Engineer: The target is a polyketide cyclase from Actinomycetes.

Target sequence: MPNYEFEHSVVGPASVEAVWALWSDVDRWVEWDEGLESVTLSGPFAEGSSGTMVVKGQGSISFVLTSVEAGAGFVDETSVPGAVLRFSHRVERVSEGVRVTHSVVIEGPKAEFLGPLVTADLPDAVEALVKLAC

Starting minibinder: SREERKRRFMERLERLVVAELRRRAAAGEKIDVSPEGFPFSMFKALKAVLKKHGLNLLDLLETYSAEEIMALVRRVREAMARD

Modelled complex:
Amino acid sequence: MPNYEFEHSVVGPASVEAVWALWSDVDRWVEWDEGLESVTLSGPFAEGSSGTMVVKGQGSISFVLTSVEAGAGFVDETSVPGAVLRFSHRVERVSEGVRVTHSVVIEGPKAEFLGPLVTADLPDAVEALVKLAC
Amino acid sequence: SREERKRRFMERLERLVVAELRRRAAAGEKIDVSPEGFPFSMFKALKAVLKKHGLNLLDLLETYSAEEIMALVRRVREAMARD
């Protein structure tokens, strides 16, 4: 099965708690991810909850939180025609503050095409997130 | 026919994306034509074209096979490599 993998890490003088607060409040995702118009979640920020992202230029896309580890990370998963996208988010305390990593695994016949489309702005988003958390 | 409309649209999309990349190159943007770098330039141009013409990426994914989409990417890269 074709796949595409990408990750980007940013180190900054923020706290784990501040990063977690920004992730766990999905209304705030638009503050650091400029590709999003809005995000809603139909329940708690917990494994199994479903949500909707309105993506600029693409409309609404559904996602599911497939893993949530409070203060450490979470995974959301989205299906589109020809691929499944799994977005992983991790934070770890380091001597400079935190290291925040956002990554994606895309699986399916269209993964190679979608990879650059999905990941082009990912480094800027992680940079903005860490800055916002400071 | 549906198939003929699909082919004509793909041909038009190819021309629009090449034109957008050429405009960006003329404006000073570096267009990386290597196989590893080109998808990022292609993506920026494709997003601009889809937005300008009111087109939705999810509709593109629904309509065309992976093979058809990657052939488009290859043809655009080849056109830009001749520049």

Analyst: All structures and binding effects here are computed predictions, not measurements.

Engineer: With the starting design as the reference, what does P39F/I69Y do to the binder?

Analyst: It is predicted to impair binding severely. Loop residue 39 still meets target Pro116, but Tyr69 in helix 4 keeps only target Phe113, where isoleucine also reached Lys110. Binder Phe40, Leu57 and Ala66 lose contacts too, suggesting that the added bulk disturbs the wider fit.

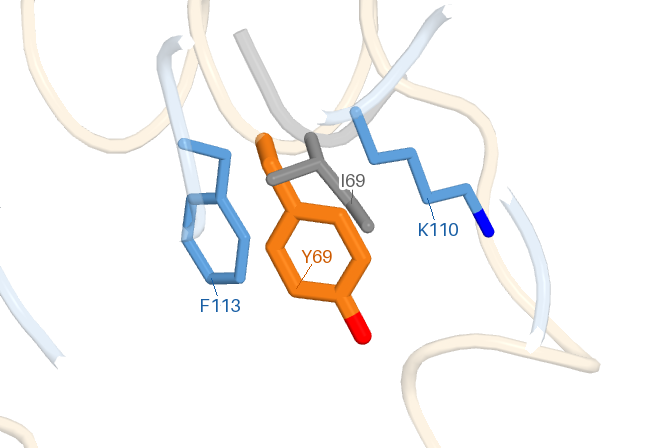
I69Y is shown with the old side chain gray, the new one orange, and target Lys110 and Phe113 blue. Dashes in these pictures mark polar contacts in a single prediction; the text counts only contacts that most of the models share.

Engineer: What about L58Q/L61V in helix 3?

Analyst: Predicted affinity is far lower. In the reference, both leucines touch target Val80, and Leu61 also reaches Pro81, Phe113 and Leu114. The variant cannot be placed reliably, but polar glutamine and shorter valine plausibly cover this hydrophobic patch poorly.

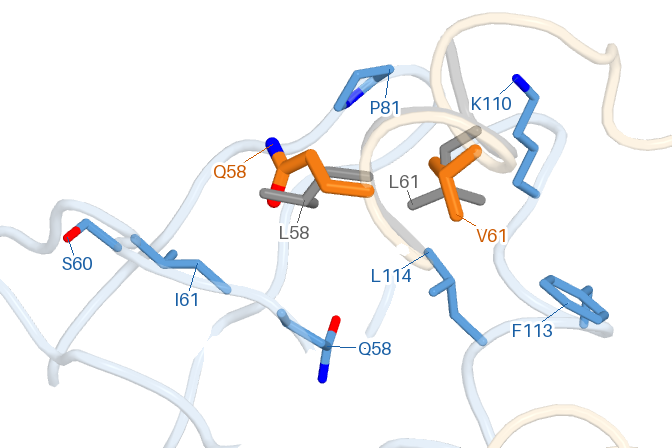
L58Q/L61V is overlaid on the reference pose beside target residues including Pro81, Phe113 and Leu114.

Engineer: And N56S/M70Q?

Analyst: Predicted binding is essentially unchanged, so the reference stays. Loop residue 56 loses its hydrogen bond to the backbone of target Gln58, and residue 70 in helix 4 lets go of target Glu112 and Phe113. Either these contacts matter little, or binder Leu60 compensates by settling against Phe113.

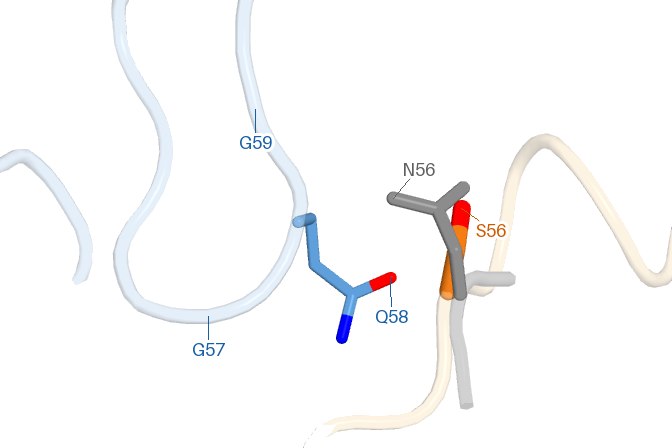
N56S appears beside target Gly57, Gln58 and Gly59.

Engineer: How does L55F/E62F fare?

Analyst: It is expected to hurt badly. Loop residue 55 only grazes the target either way, and residue 62 in helix 3 stays on target Pro81. However, binder Phe40, Leu58 and Leu61 lose target Pro116, Val80 and Pro81 respectively, so the new rings may displace existing packing.

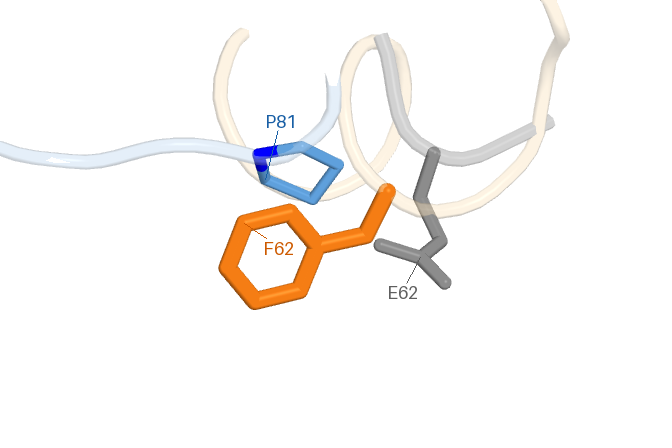
E62F is shown with target Pro81.

Engineer: What happens with E62F/A66W?

Analyst: This variant is predicted to bind much more weakly, with no dependable placement. In the reference, Glu62 lies against target Pro81, and Ala66 in helix 4 against target Pro109. Tryptophan may not fit where alanine does, though neither mutation is isolated.

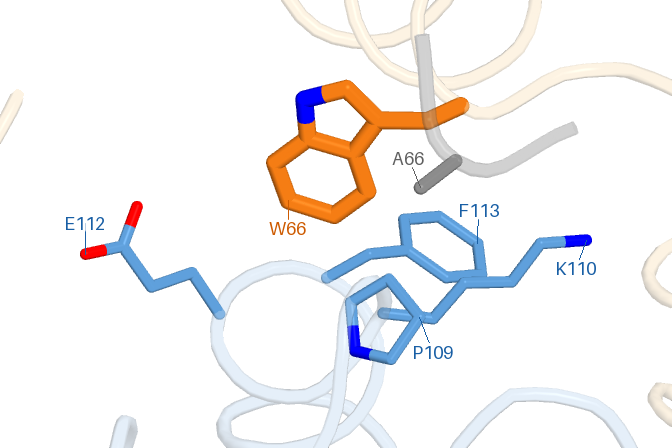
A66W appears with target Pro109, Lys110, Glu112 and Phe113.

Engineer: And P39S/L57Y?

Analyst: Predicted affinity is much lower. Ser39 only brushes target Pro116, where proline sat snugly. In helix 3, Tyr57 keeps target Leu117 and gains packing and a backbone hydrogen bond with Gln58, but gives up Phe113. The gains apparently cannot replace the lost hydrophobic contacts.

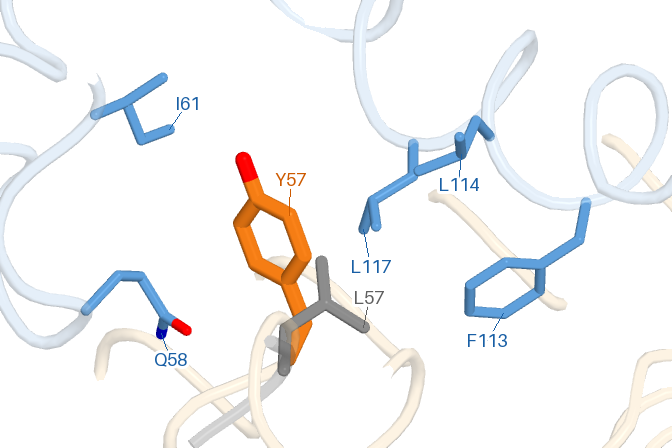
L57Y is shown among target Gln58, Ile61, Phe113, Leu114 and Leu117.

Engineer: What does F40I/L60R do?

Analyst: It is predicted to impair binding greatly. In the reference, Phe40 in helix 2 rests on target Pro116, while Leu60 in helix 3 skims target Phe113. Removing a ring and putting a charge near nonpolar surface could both be costly, but the variant's pose is too uncertain to tell.

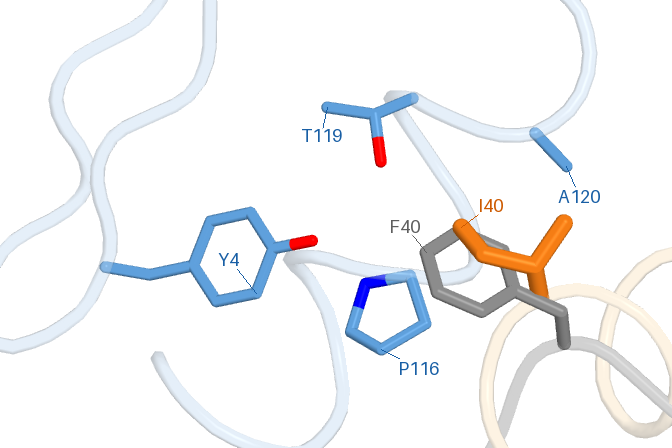
F40I appears with target Tyr4, Pro116, Thr119 and Ala120.

Engineer: How about F43V/L61Y?

Analyst: The pair is expected to hurt severely, and no trustworthy pose emerges. Phe43 in helix 2 originally covers target Pro116 and Leu117. Leu61 nestles among target Val80, Pro81, Phe113 and Leu114, where a larger, hydroxyl-bearing ring may fit badly.

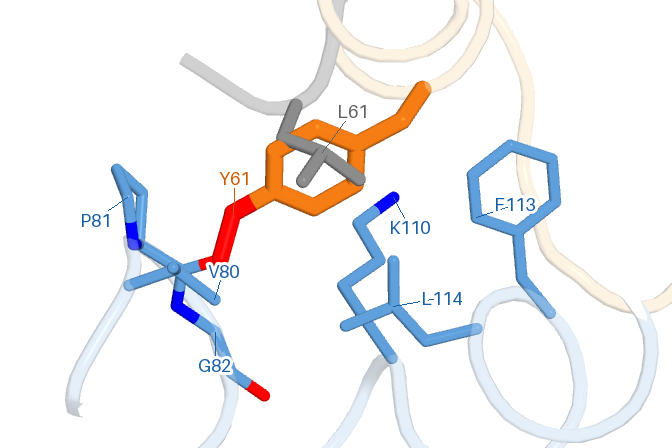
L61Y is shown with target residues including Val80, Pro81, Phe113 and Leu114.

Engineer: And the loop mutations L55K/Y64T?

Analyst: Predicted affinity is lower. Residue 55 loses its faint touch on target Gly57, while Thr64 retains the backbone hydrogen bond to target Lys110. Elsewhere, the salt bridge between binder Lys47 and target Asp121 disappears, which may contribute.

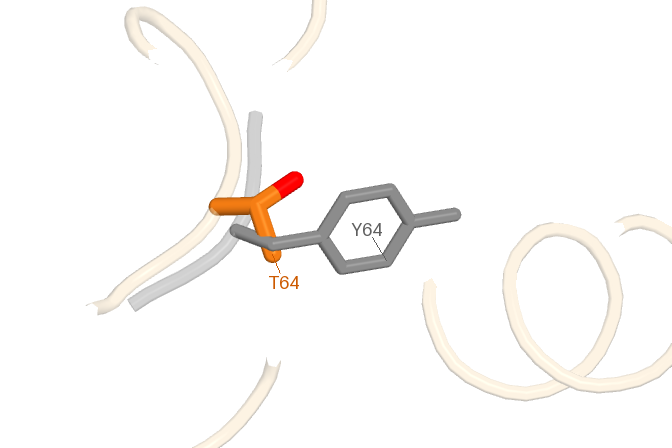
Y64T is shown with no target residue near enough to draw.

Engineer: What comes of L57H/E62D?

Analyst: It is predicted to bind far more weakly, and its position on the target is unresolved. Polar histidine replaces a leucine lying against target Phe113 and Leu117, and aspartate shortens the side chain beside target Pro81. Either could erode packing.

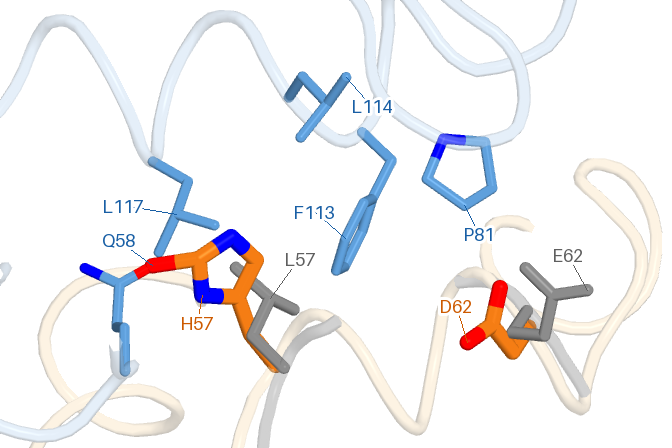
L57H/E62D appears with target Gln58, Pro81, Phe113, Leu114 and Leu117.

Engineer: And F40V/I69Y?

Analyst: That is expected to hurt. Valine fails to hold phenylalanine's contact with target Pro116. As in the earlier Tyr69 variant, residue 69 loses target Lys110 and binder Leu57 loses target Phe113, hinting that tyrosine is too bulky here.

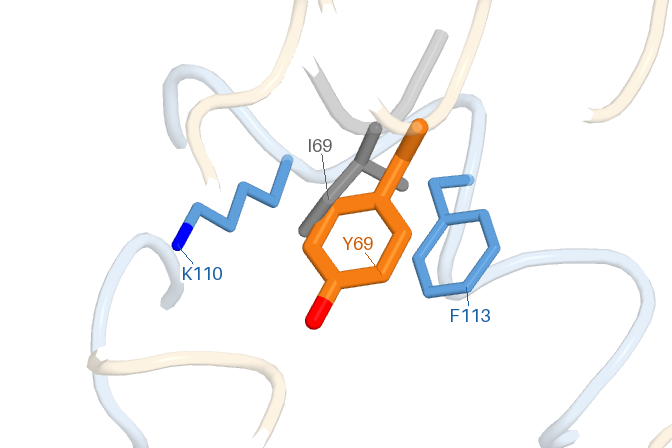
I69Y is shown beside target Lys110 and Phe113.

Engineer: What about L58V/L61K?

Analyst: It is predicted to impair binding sharply, leaving no reliable complex to inspect. Valine offers less reach toward target Val80, and lysine would bring a charge into Leu61's hydrophobic site, where burial is probably costly.

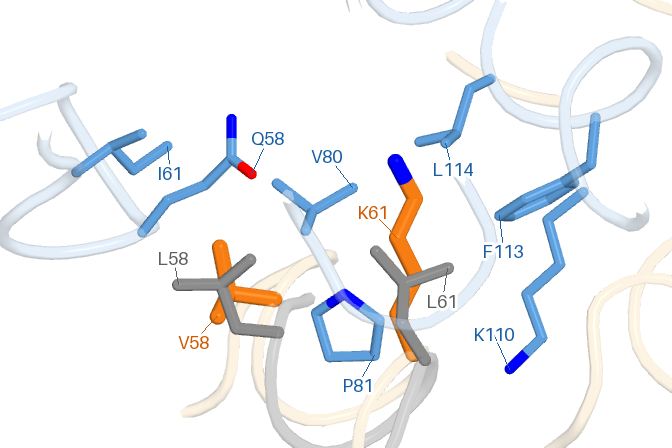
L58V/L61K is overlaid on the reference pose near target residues including Val80, Pro81, Phe113 and Leu114.

Engineer: How does F43A/E62Q fare?

Analyst: It is predicted to bind much more tightly and becomes the reference. Ala43 still touches target Pro116 and Leu117, and Gln62 keeps target Pro81 without the negative charge. Binder Leu46 now reaches target Leu117, and Leu60 reaches Phe113. Removing the ring may let the helices settle closer, though either mutation could drive the gain.

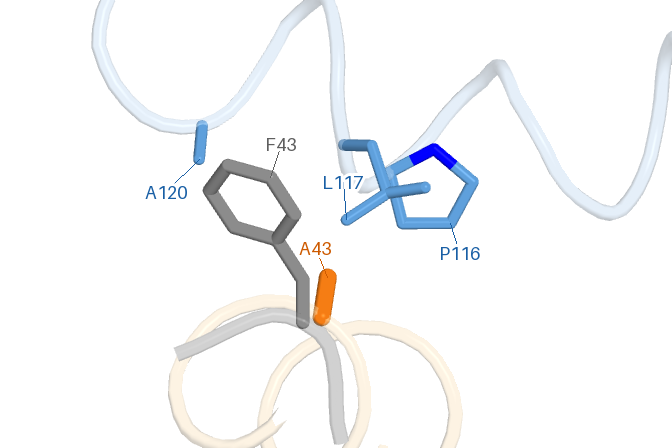
F43A appears with target Pro116, Leu117 and Ala120.

Engineer: On that reference, what does L46W/L61Q do?

Analyst: Predicted affinity is lower. Trp46 in helix 2 keeps target Phe113 but loses Leu117. Gln61 hydrogen-bonds to the backbone of target Pro81 yet leaves Val80 and Phe113. That lost packing seems to outweigh both the bond and new contacts from binder Phe38.

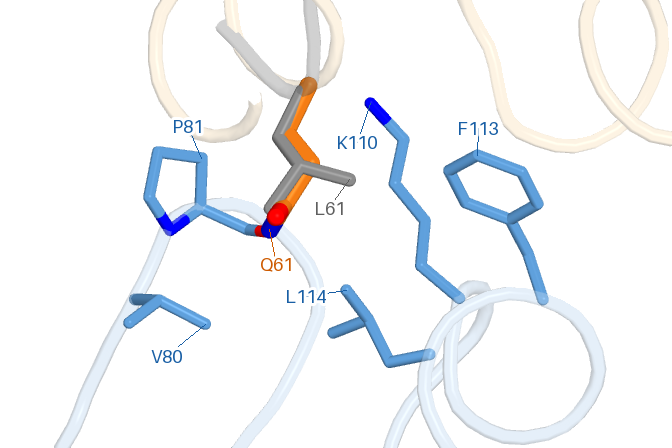
L61Q is shown among target Val80, Pro81, Lys110, Phe113 and Leu114.

Engineer: And I69L/L72F in helix 4?

Analyst: This is expected to help, and it becomes the reference. Leu69 keeps target Lys110 and Phe113, while residue 72 has no lasting target contact before or after. Binder Phe38, in a loop, gains target Phe113, Pro116 and Leu117 as binder Leu57 and Leu60 leave Phe113. The benefit may therefore come from indirect repacking.

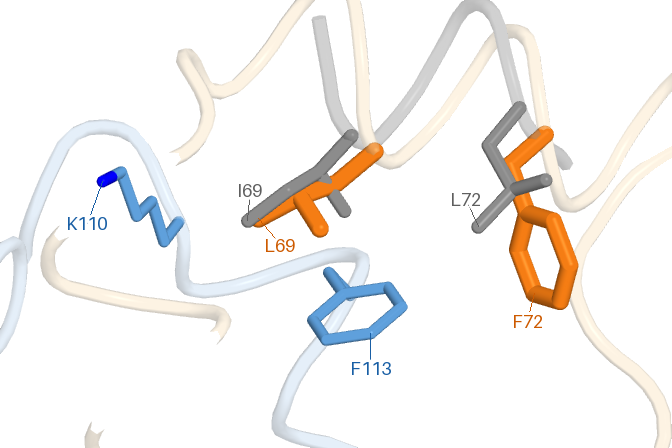
I69L/L72F appears with target Lys110 and Phe113.

Engineer: What about N56K/Q62W?

Analyst: Predicted affinity is about the same, so the reference stands. Lys56 hydrogen-bonds to the target backbone at Gly57 instead of Gln58, which it now lies against, and Trp62 stays on target Pro81. Binder Phe38 loses its contacts while Pro39, Leu57 and Phe72 gain some, perhaps an even trade.

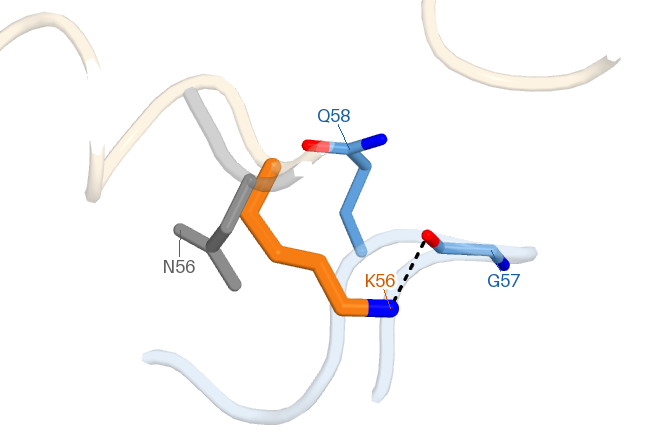
N56K is shown beside target Gly57 and Gln58.

Engineer: Which design is best overall?

Analyst: The one carrying F43A/E62Q/I69L/L72F, which has a confidently modelled interface and is predicted to bind far more tightly than the start.

Its sequence: SREERKRRFMERLERLVVAELRRRAAAGEKIDVSPEGFPFSMAKALKAVLKKHGLNLLDLLQTYSAEELMAFVRRVREAMARD

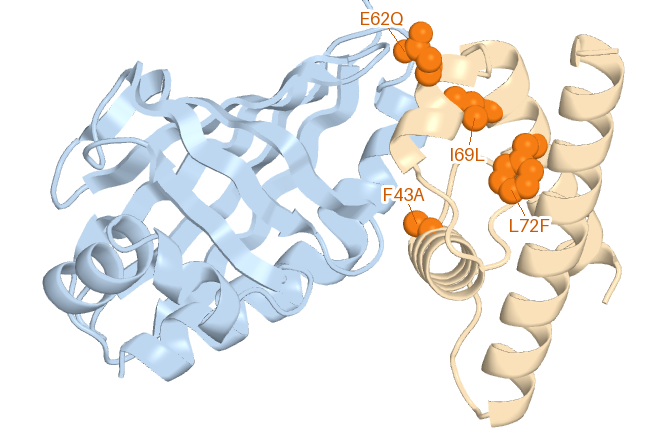
The whole final complex shows the target pale blue, the binder pale orange, and side chains differing from the start as orange spheres.

Engineer: What does this target want from a binder?

Analyst: The predictions favor well-fitted nonpolar side chains along the target helix bearing Phe113, Pro116 and Leu117. The binder supplies rings at 38 and 40, small alanine at 43, and leucines at 46, 57 and 69. Its Leu58 and Leu61 extend that cover to target Val80, and every variant replacing Leu61 has lower predicted affinity. Around this core, binder Lys47 pairs with target Asp121, and backbone hydrogen bonds engage target Gln58 and Lys110.

Binder positions 56 and 70 appear tolerant. Position 62 accommodates glutamine or tryptophan, so bulk alone does not explain the Phe62 variants. Because the mutations come in pairs, single-position preferences remain inferences. With that caution, the predictions favor keeping Phe40 and avoiding large rings at 46, 57, 66 and 69, and polar or shorter side chains at 58 and 61.